Exploring a nanobody interface with a CHAP domain protein

The target is a CHAP domain-containing protein from Novosphingobium, and the sequence used here may be just one domain of it. The site is made mostly of loops, with a few helix and strand residues. The binder is a 116-residue nanobody, numbered sequentially along its chain. All structures and binding effects described here are computed, and none has been measured.

Target sequence: MKFVPALALAAVALFTQPAMARPLQCAPYAREHSAIDLHGNAATWWGQAEGTYARGKTPMTGSVLVFKATGAMPVGHVAVVSKIVDERHVVLNHANWSRPGMIEKSAMAEDVSANGDWSSVRVWYAPTQSLGLRTSPTFGFIYAPGAAAADQKPGLPSDTFQAAFAQLPSQG

Starting nanobody: EVQLVESGGGLVQAGGSLRLSCAASGSISSFYAMGWYRQAPGKQRVVVASISSGGSTEYSNSVKGRFTISRDNAKNTVYLQMNSLKPEDTAVYYCWLSLTAILAYWGQGTQVTVSS

Predicted starting complex, target first:
């Protein structure tokens, strides 16, 4: 008489709990959704990229925008640029901004820096369904290997700008 | 609301050790990361160490190999084991907890003083 492996099934169930209890974090999400393979706290990505990835102050599709660590943002943040709308607007694909673990595949970001260099931005905030009032400092963009050869500089027509606004997400 | 309570600071001779604790309480179902900043007299607050909810750790270069951050998830508590302490480590040490990129909480700080 052989025992049914009910104990083994219960053990497997315990091992599969609670993979979804932790919020999805910005850095693993950005790594999975870009060609930039960096690890650790988001703000450290900027320094890690030196010598490995090109960095700059101009957005490119597939690049990673890196936010500085601040009192409100102790580890910084990273977000993938999914679309260039115009000289002051991009669409971000990122996680863990508006709510713990929330994925926002189409979050608008606005460059509010004096020099147009993306050093200070506002980002879509889902609870208010608008660009957030808080400005956030950034280091700039980390570029994927070969992305500069495949991508073109921003200079999008105005109808592309209007289309991006019309598709602004109400949920992430 | 989240509240953070630091403990374990004090006066220690150079070369000695201290263990800081930071207990988080309140409405915490999950968190992004916890960690420590420090502020030396007349200086800006700077990063020391952090640990993500998944267990990944980061250290500033000035403390690597001497300090170890760890956590007890059941108690929402992080620890900072500080070994081989130097006078340069003298600071107020602040615990923090982040829920999202834009939502973080801070403790009141605990003084660490390393005498030569």
């Amino acid at each position: 008489m052989k025992f049914v492996p009910a104990l083994a099934l219960a053990a497997v169930a315990l091992f599969t709990q609670p993979a979804m209890a932790r919020p999805l974090q910005c850095a693993p999400y950005a790594r999975e959704h870009s060609a930039i393979d960096l690890h650790g706290n988001a703000a450290t990505w900027w320094g890690q990229a030196e010598g490995t990835y090109a960095r700059g102050k101009t957005p490119m599709t597939g690049s990673v925008l890196v936010f500085k660590a601040t009192g409100a943002m102790p580890v910084g943040h990273v977000a993938v640029v999914s679309k260039i709308v115009d000289e002051r607007h991009v669409v971000l694909n990122h996680a863990n901004w508006s709510r713990p673990g929330m994925i926002e595949k189409s979050a608008m970001a606005e460059d509010v820096s004096a020099n147009g260099d993306w050093s200070s931005v506002r980002v879509w905030y889902a609870p208010t369904q608008s660009l957030g009032l808080r400005t956030s400092p950034t280091f700039g963009f980390i570029y994927a290997p070969g992305a500069a050869a495949a991508d073109q500089k921003p200079g999008l027509p105005s109808d592309t700008f209007q289309a991006a606004f019309a598709q602004l997400p109400s949920q992430g | 609301e989240v509240q953070l309570v630091e403990s374990g600071g004090g006066l220690v001779q150079a070369g000695g050790s201290l263990r800081l604790s930071c207990a988080a309480s309140g409405s915490i179902s999950s968190f992004y990361a916890m960690g420590w900043y420090r502020q030396a007299p007349g200086k800006q607050r700077v990063v020391v160490a952090s640990i993500s909810s998944g267990g990944s750790t980061e250290y500033s270069n000035s403390v690597k190999g001497r300090f170890t951050i760890s956590r007890d998830n059941a108690k929402n508590t992080v620890y900072l084991q500080m070994n081989s302490l130097k006078p340069e480590d003298t600071a107020v040490y602040y615990c923090w907890l982040s829920l999202t990129a834009i939502l973080a909480y801070w403790g009141q700080g605990t003084q660490v003083t390393v005498s030569s």

At the start, the nanobody's CDR1 rests against target Q25, C26 and V75, while CDR2 reaches Q25, G40 and N41. CDR3 lies across target P74, V75, H77, the N96 to P100 loop and Y125. Framework residues Y37 and W106 hydrogen-bond to the target backbone at P74 and G71. Each variant is made from, and compared with, the best design so far, called the template. Replacements are always in the binder.

With A104F in CDR3, the modelled interaction gets weaker. Alanine packs against target P74, whereas phenylalanine meets A72 and the nanobody shifts. CDR3 picks up contacts with target M73 and N96, but binder Y37, E58 and W106 lose their hydrogen bonds to the target backbone. The ring is probably too large for the original arrangement.

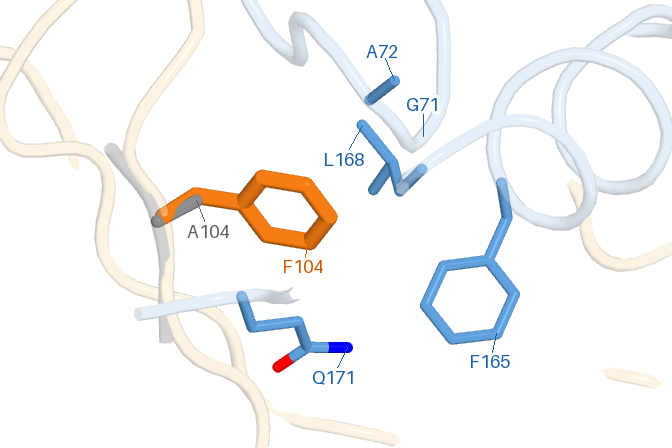
A104F near target G71 and A72, with the old binder laid onto the new pose; the old side chain is gray, the new one orange and target residues blue. Dashes in these pictures mark polar contacts in a single prediction; the text follows the consensus of the predictions, so the two can differ.

S98N, also in CDR3, makes the modelled interaction much weaker. Serine only grazes target P74, and asparagine packs against it. The extra contact does not explain the loss, though pressing a polar amide against a proline ring may be costly.

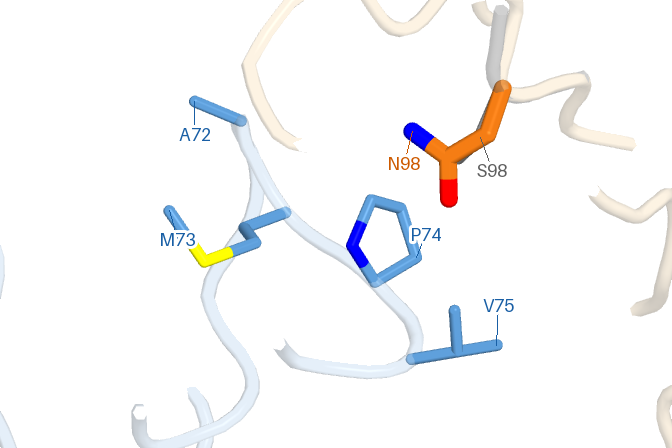
S98N beside target A72 to V75, with the old binder laid onto the new pose.

Combining W96G and L99R in CDR3 greatly weakens the modelled interaction. Binder W96 covers target P74 and V75, while L99 brushes N96 and P100. The variant has no reliable pose. Removing a large nonpolar surface is a plausible cause, but the two replacements cannot be separated here.

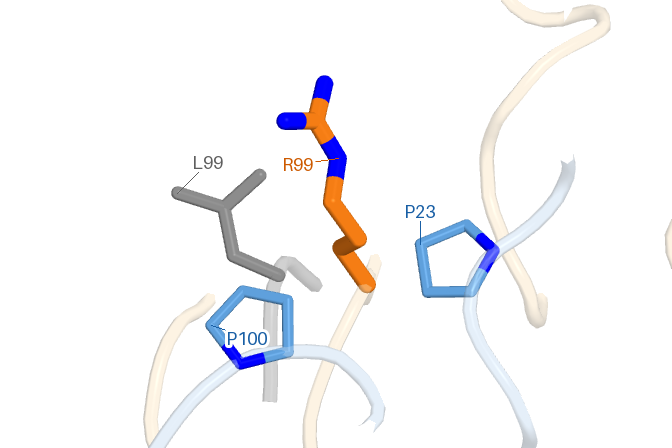
L99R with target P23 and P100.

The next variant pairs S50A in CDR2 with L99W in CDR3, and the modelled interaction is far weaker. Alanine lacks the hydroxyl that bonds to target N41, and tryptophan adds bulk where leucine made only light contact. Either could matter, and the complex is too uncertain to show new contacts.

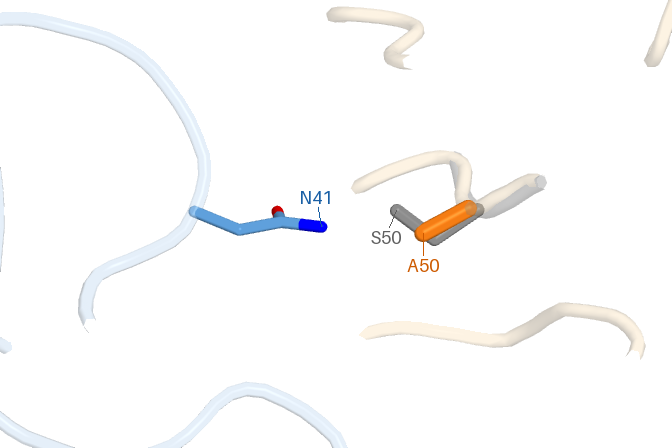
S50A and target N41, with the variant laid onto the earlier design's pose.

G54I in CDR2 and T100N in CDR3 together leave the modelled interaction about the same. Position 54 trades a faint contact with target Q25 for one with P23. Asparagine keeps threonine's packing on target R99 and P100, adds N96, and bonds to the W97 backbone, while binder Y32 loses contact with C26. These changes may offset one another, and neither replacement is kept.

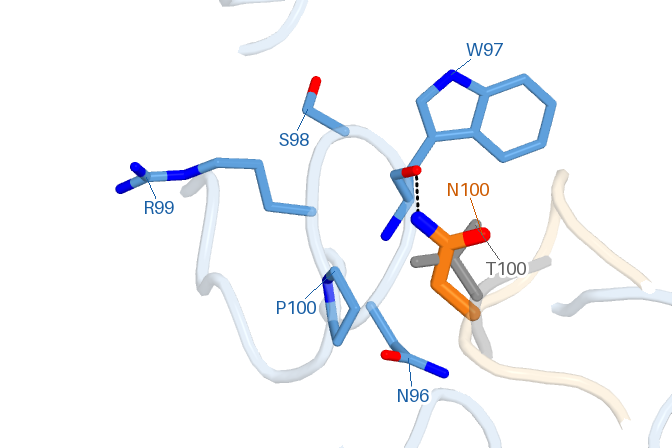
T100N beside target N96 to P100.

When A101P is introduced in CDR3, the modelled interaction weakens sharply. Alanine packs against target H77 and W97 and makes a backbone-to-backbone hydrogen bond with N96. With proline, no dependable pose emerges. Proline has no amide hydrogen and restricts the backbone, either of which could disrupt this fit.

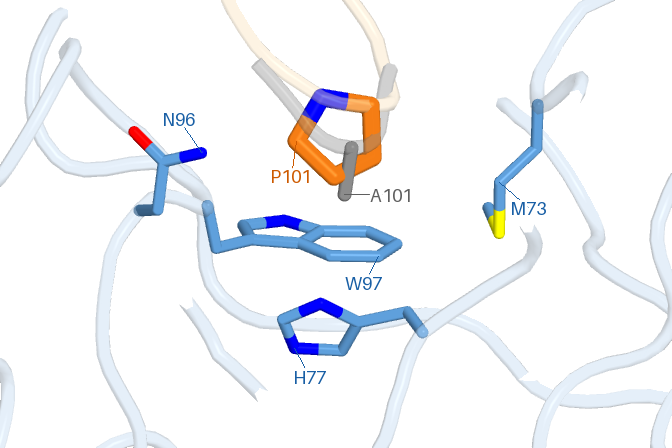
A101P among target M73, H77, N96 and W97.

With L103H in CDR3, the modelled interaction gets stronger. Leucine hardly reaches target A72, whereas the histidine residue forms a backbone-to-backbone hydrogen bond with it. Binder Y32 loses its packing on C26, and A101 on W97. Since the new bond uses the main chain, histidine may help by letting the loop settle differently. This variant becomes the template.

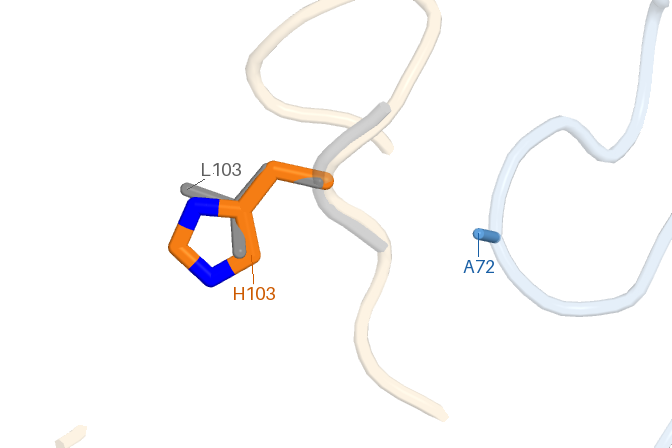
L103H near target A72, with the old binder laid onto the new pose.

S56G in CDR2 makes no appreciable difference to the modelled interaction. Neither serine nor glycine keeps a steady contact with the target, so there seems little to gain or lose. The template retains serine.

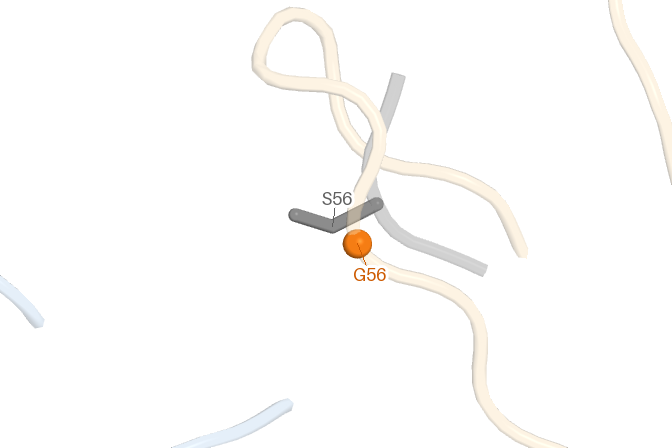
S56G, with no target residue close enough to be drawn.

Two CDR1 replacements, F31I and A33Y, together strengthen the modelled interaction. Position 31 gives up a faint contact with target P23. Alanine 33 had no steady contact, but tyrosine hydrogen-bonds to target Q25 and packs on V75, a mixed surface that suits its hydroxyl and ring. Binder Y32 leaves V75 and bonds to the C26 backbone, A101 regains W97, and H103 swaps its A72 bond for one to Y125. Tyrosine is the likelier contributor, though it is not tested alone. Both replacements enter the template.

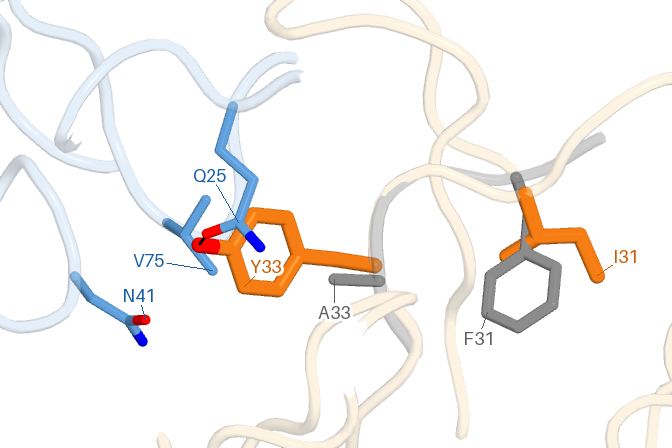
A33Y and F31I with target Q25, N41 and V75.

The modelled interaction gets weaker with S53Y in CDR2. Serine lightly touches target P23 and Q25, and tyrosine only skims Q25. Binder I31 and Y33 now pack on Q25 and L99 gains a backbone bond to N96, but Y32 loses its contacts with Q25, C26 and N96. The added ring may disturb the neighboring CDR1 while contributing little itself.

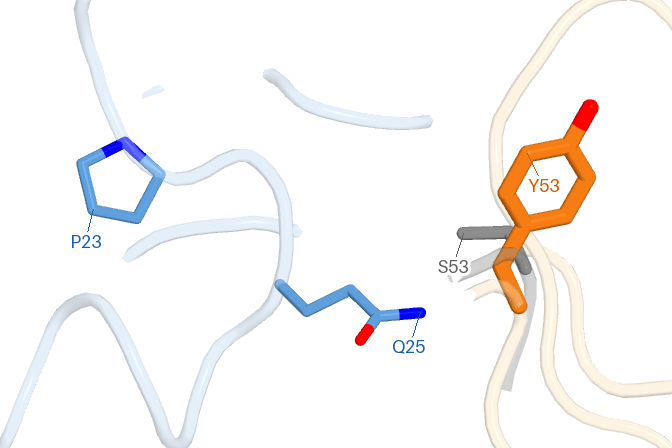
S53Y near target P23 and Q25.

A101G in CDR3 leaves the modelled interaction much weaker. The backbone bond to target N96 survives, but the packing on H77 and W97 disappears with the methyl group. Binder H103 also loses its bond to Y125, despite new CDR1 contacts with P23 and Q25. The methyl probably fills a small space, and glycine may also loosen the loop.

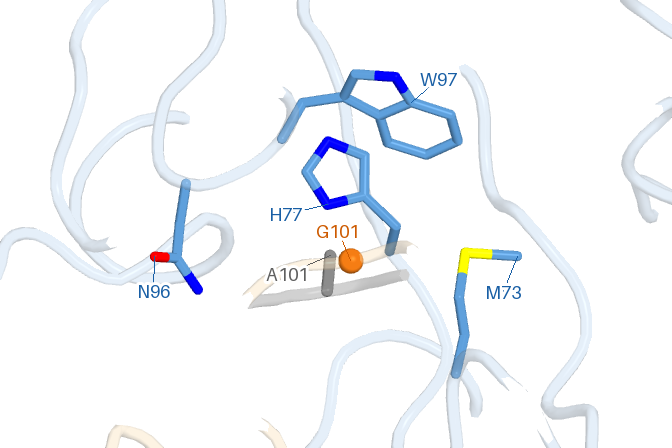
A101G among target M73, H77, N96 and W97.

For E58W in CDR2, the modelled interaction is again far weaker. Glutamate packs on target G40 and N41 and hydrogen-bonds to the N41 backbone. Tryptophan packs on N41 and T44 but loses that bond. This polar edge appears to suit a hydrogen-bond acceptor better than a bulky ring.

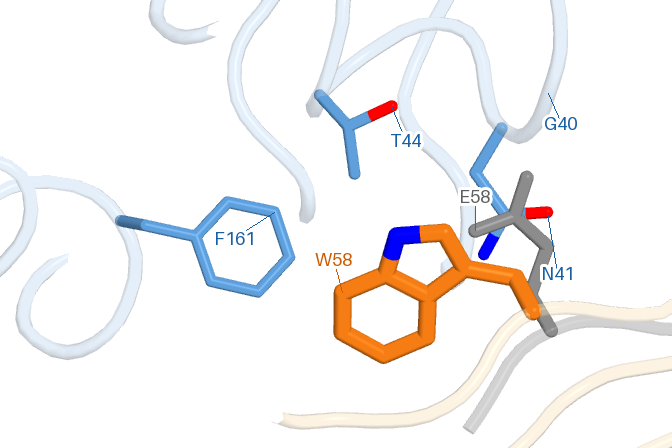
E58W with target G40, N41, T44 and F161.

A101P, made on the current template, greatly weakens the modelled interaction. Alanine's contacts with target H77, N96 and W97 give way to an unresolved pose. The replacements adopted in CDR1 and CDR3 evidently do not compensate for proline.

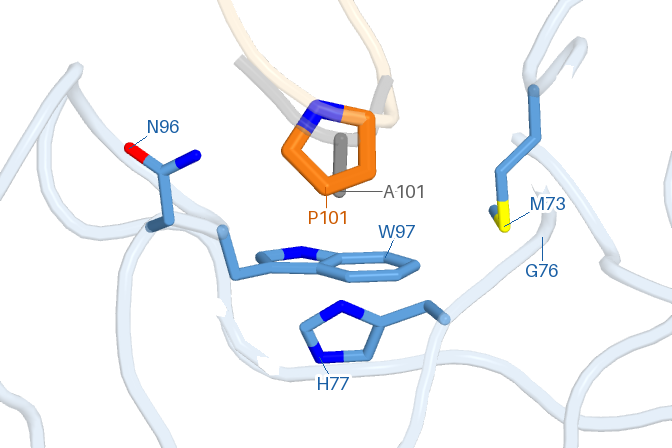
A101P near target M73, G76, H77, N96 and W97.

On its own, L99R in CDR3 makes the modelled interaction weaker. Leucine grazes target P100, and arginine grazes both N96 and P100. Binder S30 gains packing on P100 and H103 recovers its A72 bond, but hydrogen bonds are lost from binder Y32 to C26, S52 to Q25 and T100 to W97. The long, charged side chain seems to unsettle its neighbors without finding a partner.

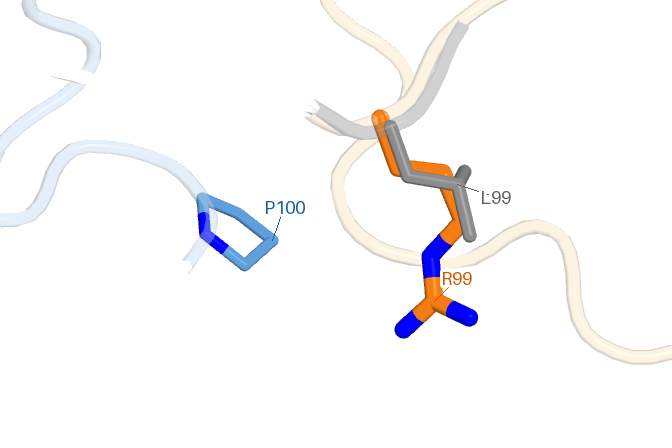
L99R beside target P100.

Pairing Y32M in CDR1 with A101P in CDR3 yields a much weaker modelled interaction. In the template, Y32 packs on target Q25 and N96 and bonds to the C26 backbone, while A101 sits against H77 and W97. The variant cannot be placed with confidence. Proline alone already has this effect, so little can be learned about methionine.

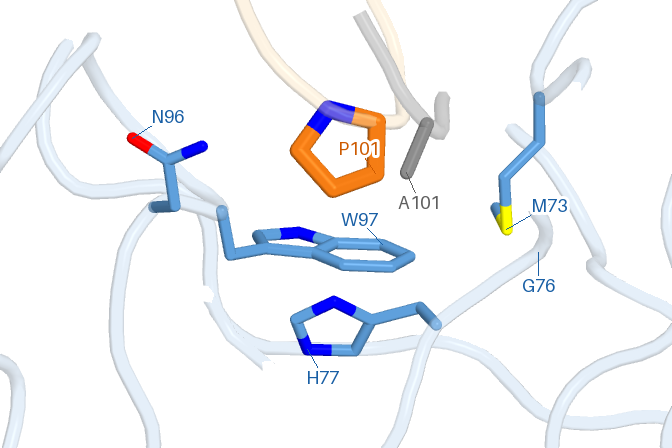
A101P with target M73, G76, H77, N96 and W97.

A101Q in CDR3 weakens the modelled interaction by a wide margin. Glutamine keeps the backbone bond to target N96 and the packing on H77, leaves W97, reaches C26, and adds packing on N96 and hydrogen bonds to N96 and the G76 backbone. Binder Y33 gains packing on Q25, but Y32 loses Q25, C26 and N96. The longer side chain may compete with Y32 for space, showing how added contacts can carry a cost elsewhere.

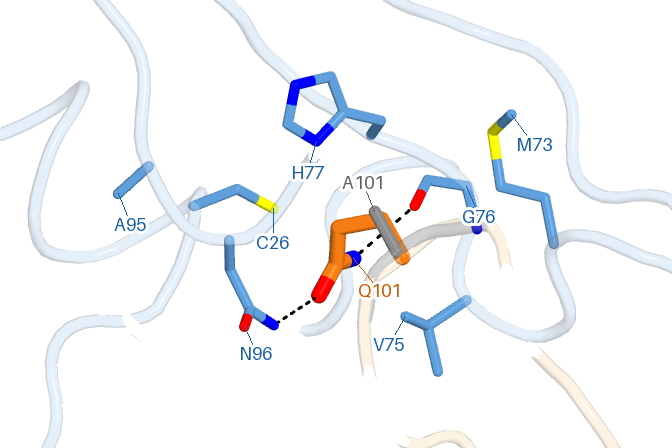
A101Q among target C26, G76, H77, N96 and their neighbors.

L99I in CDR3 gives a stronger modelled interaction. Like leucine, isoleucine only brushes target P100. Binder H103 returns from Y125 to its backbone bond with A72, and T100 loses its bond to W97. Arginine produced similar bond changes, so the contacts do not explain the gain. Isoleucine's branching near the backbone may favor a useful loop shape. It is carried into the template.

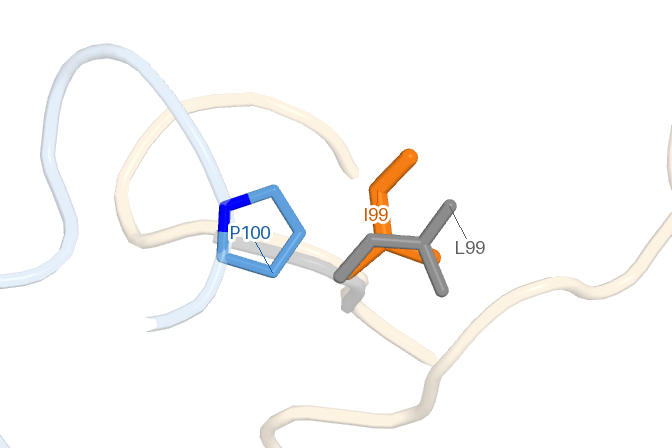
L99I beside target P100.

With A101P on this template, the modelled interaction becomes far weaker. Proline packs on target H77, N96 and W97, but the nanobody shifts, and a backbone bond with M73 replaces alanine's bond with N96. Keeping the packing is apparently not enough when the backbone pairing changes.

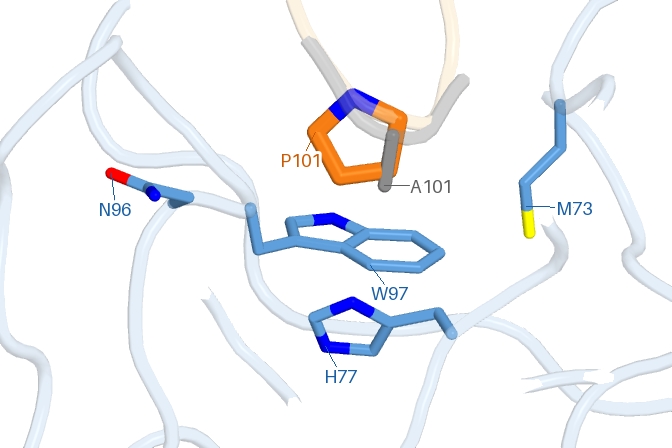
A101P among target M73, H77, N96 and W97, with the old binder laid onto the new pose.

The best design overall carries F31I, A33Y, L99I and L103H. Its modelled interaction is much stronger than that of the starting nanobody, and its interface is predicted with confidence.

Final nanobody: EVQLVESGGGLVQAGGSLRLSCAASGSISSIYYMGWYRQAPGKQRVVVASISSGGSTEYSNSVKGRFTISRDNAKNTVYLQMNSLKPEDTAVYYCWLSITAIHAYWGQGTQVTVSS

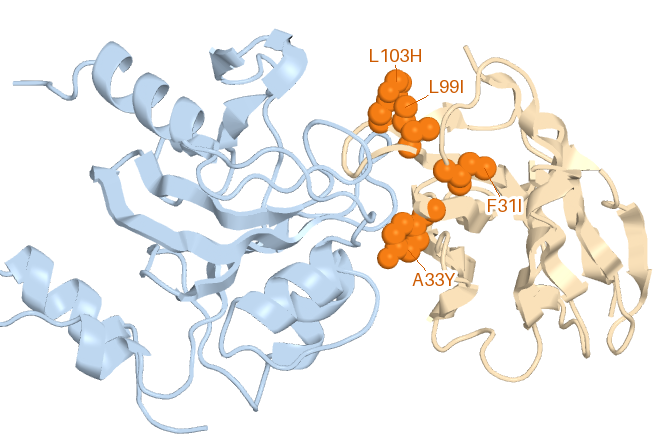
The whole final complex, with the target pale blue, the binder pale orange and side chains that differ from the start as orange spheres.

The predictions favor a binder that surrounds target P74 and V75 with aromatic side chains, here Y33, Y37, W96 and W106, alongside a small A104. They most clearly favor alanine at binder position 101, packed against target H77 and W97 with its backbone paired to N96. Glycine, glutamine and proline all fare much worse there. Nearby, binder T100 meets target R99 and P100, and nonpolar I102 packs on M73, W97 and Y125. Isoleucine at 99 and histidine at 103 are preferred to leucine, perhaps through loop shape.

Around the polar part of the site, the favored design uses binder Y32 against target Q25, C26 and N96, S52 to bond with Q25, and S50 and E58 at N41, although the serines and Y32 are not tested individually. The predictions argue against large rings at binder positions 53, 58 and 104, asparagine at 98 and arginine at 99. They also argue against added contacts that displace Y32 or the framework's hydrogen bonds to the target backbone.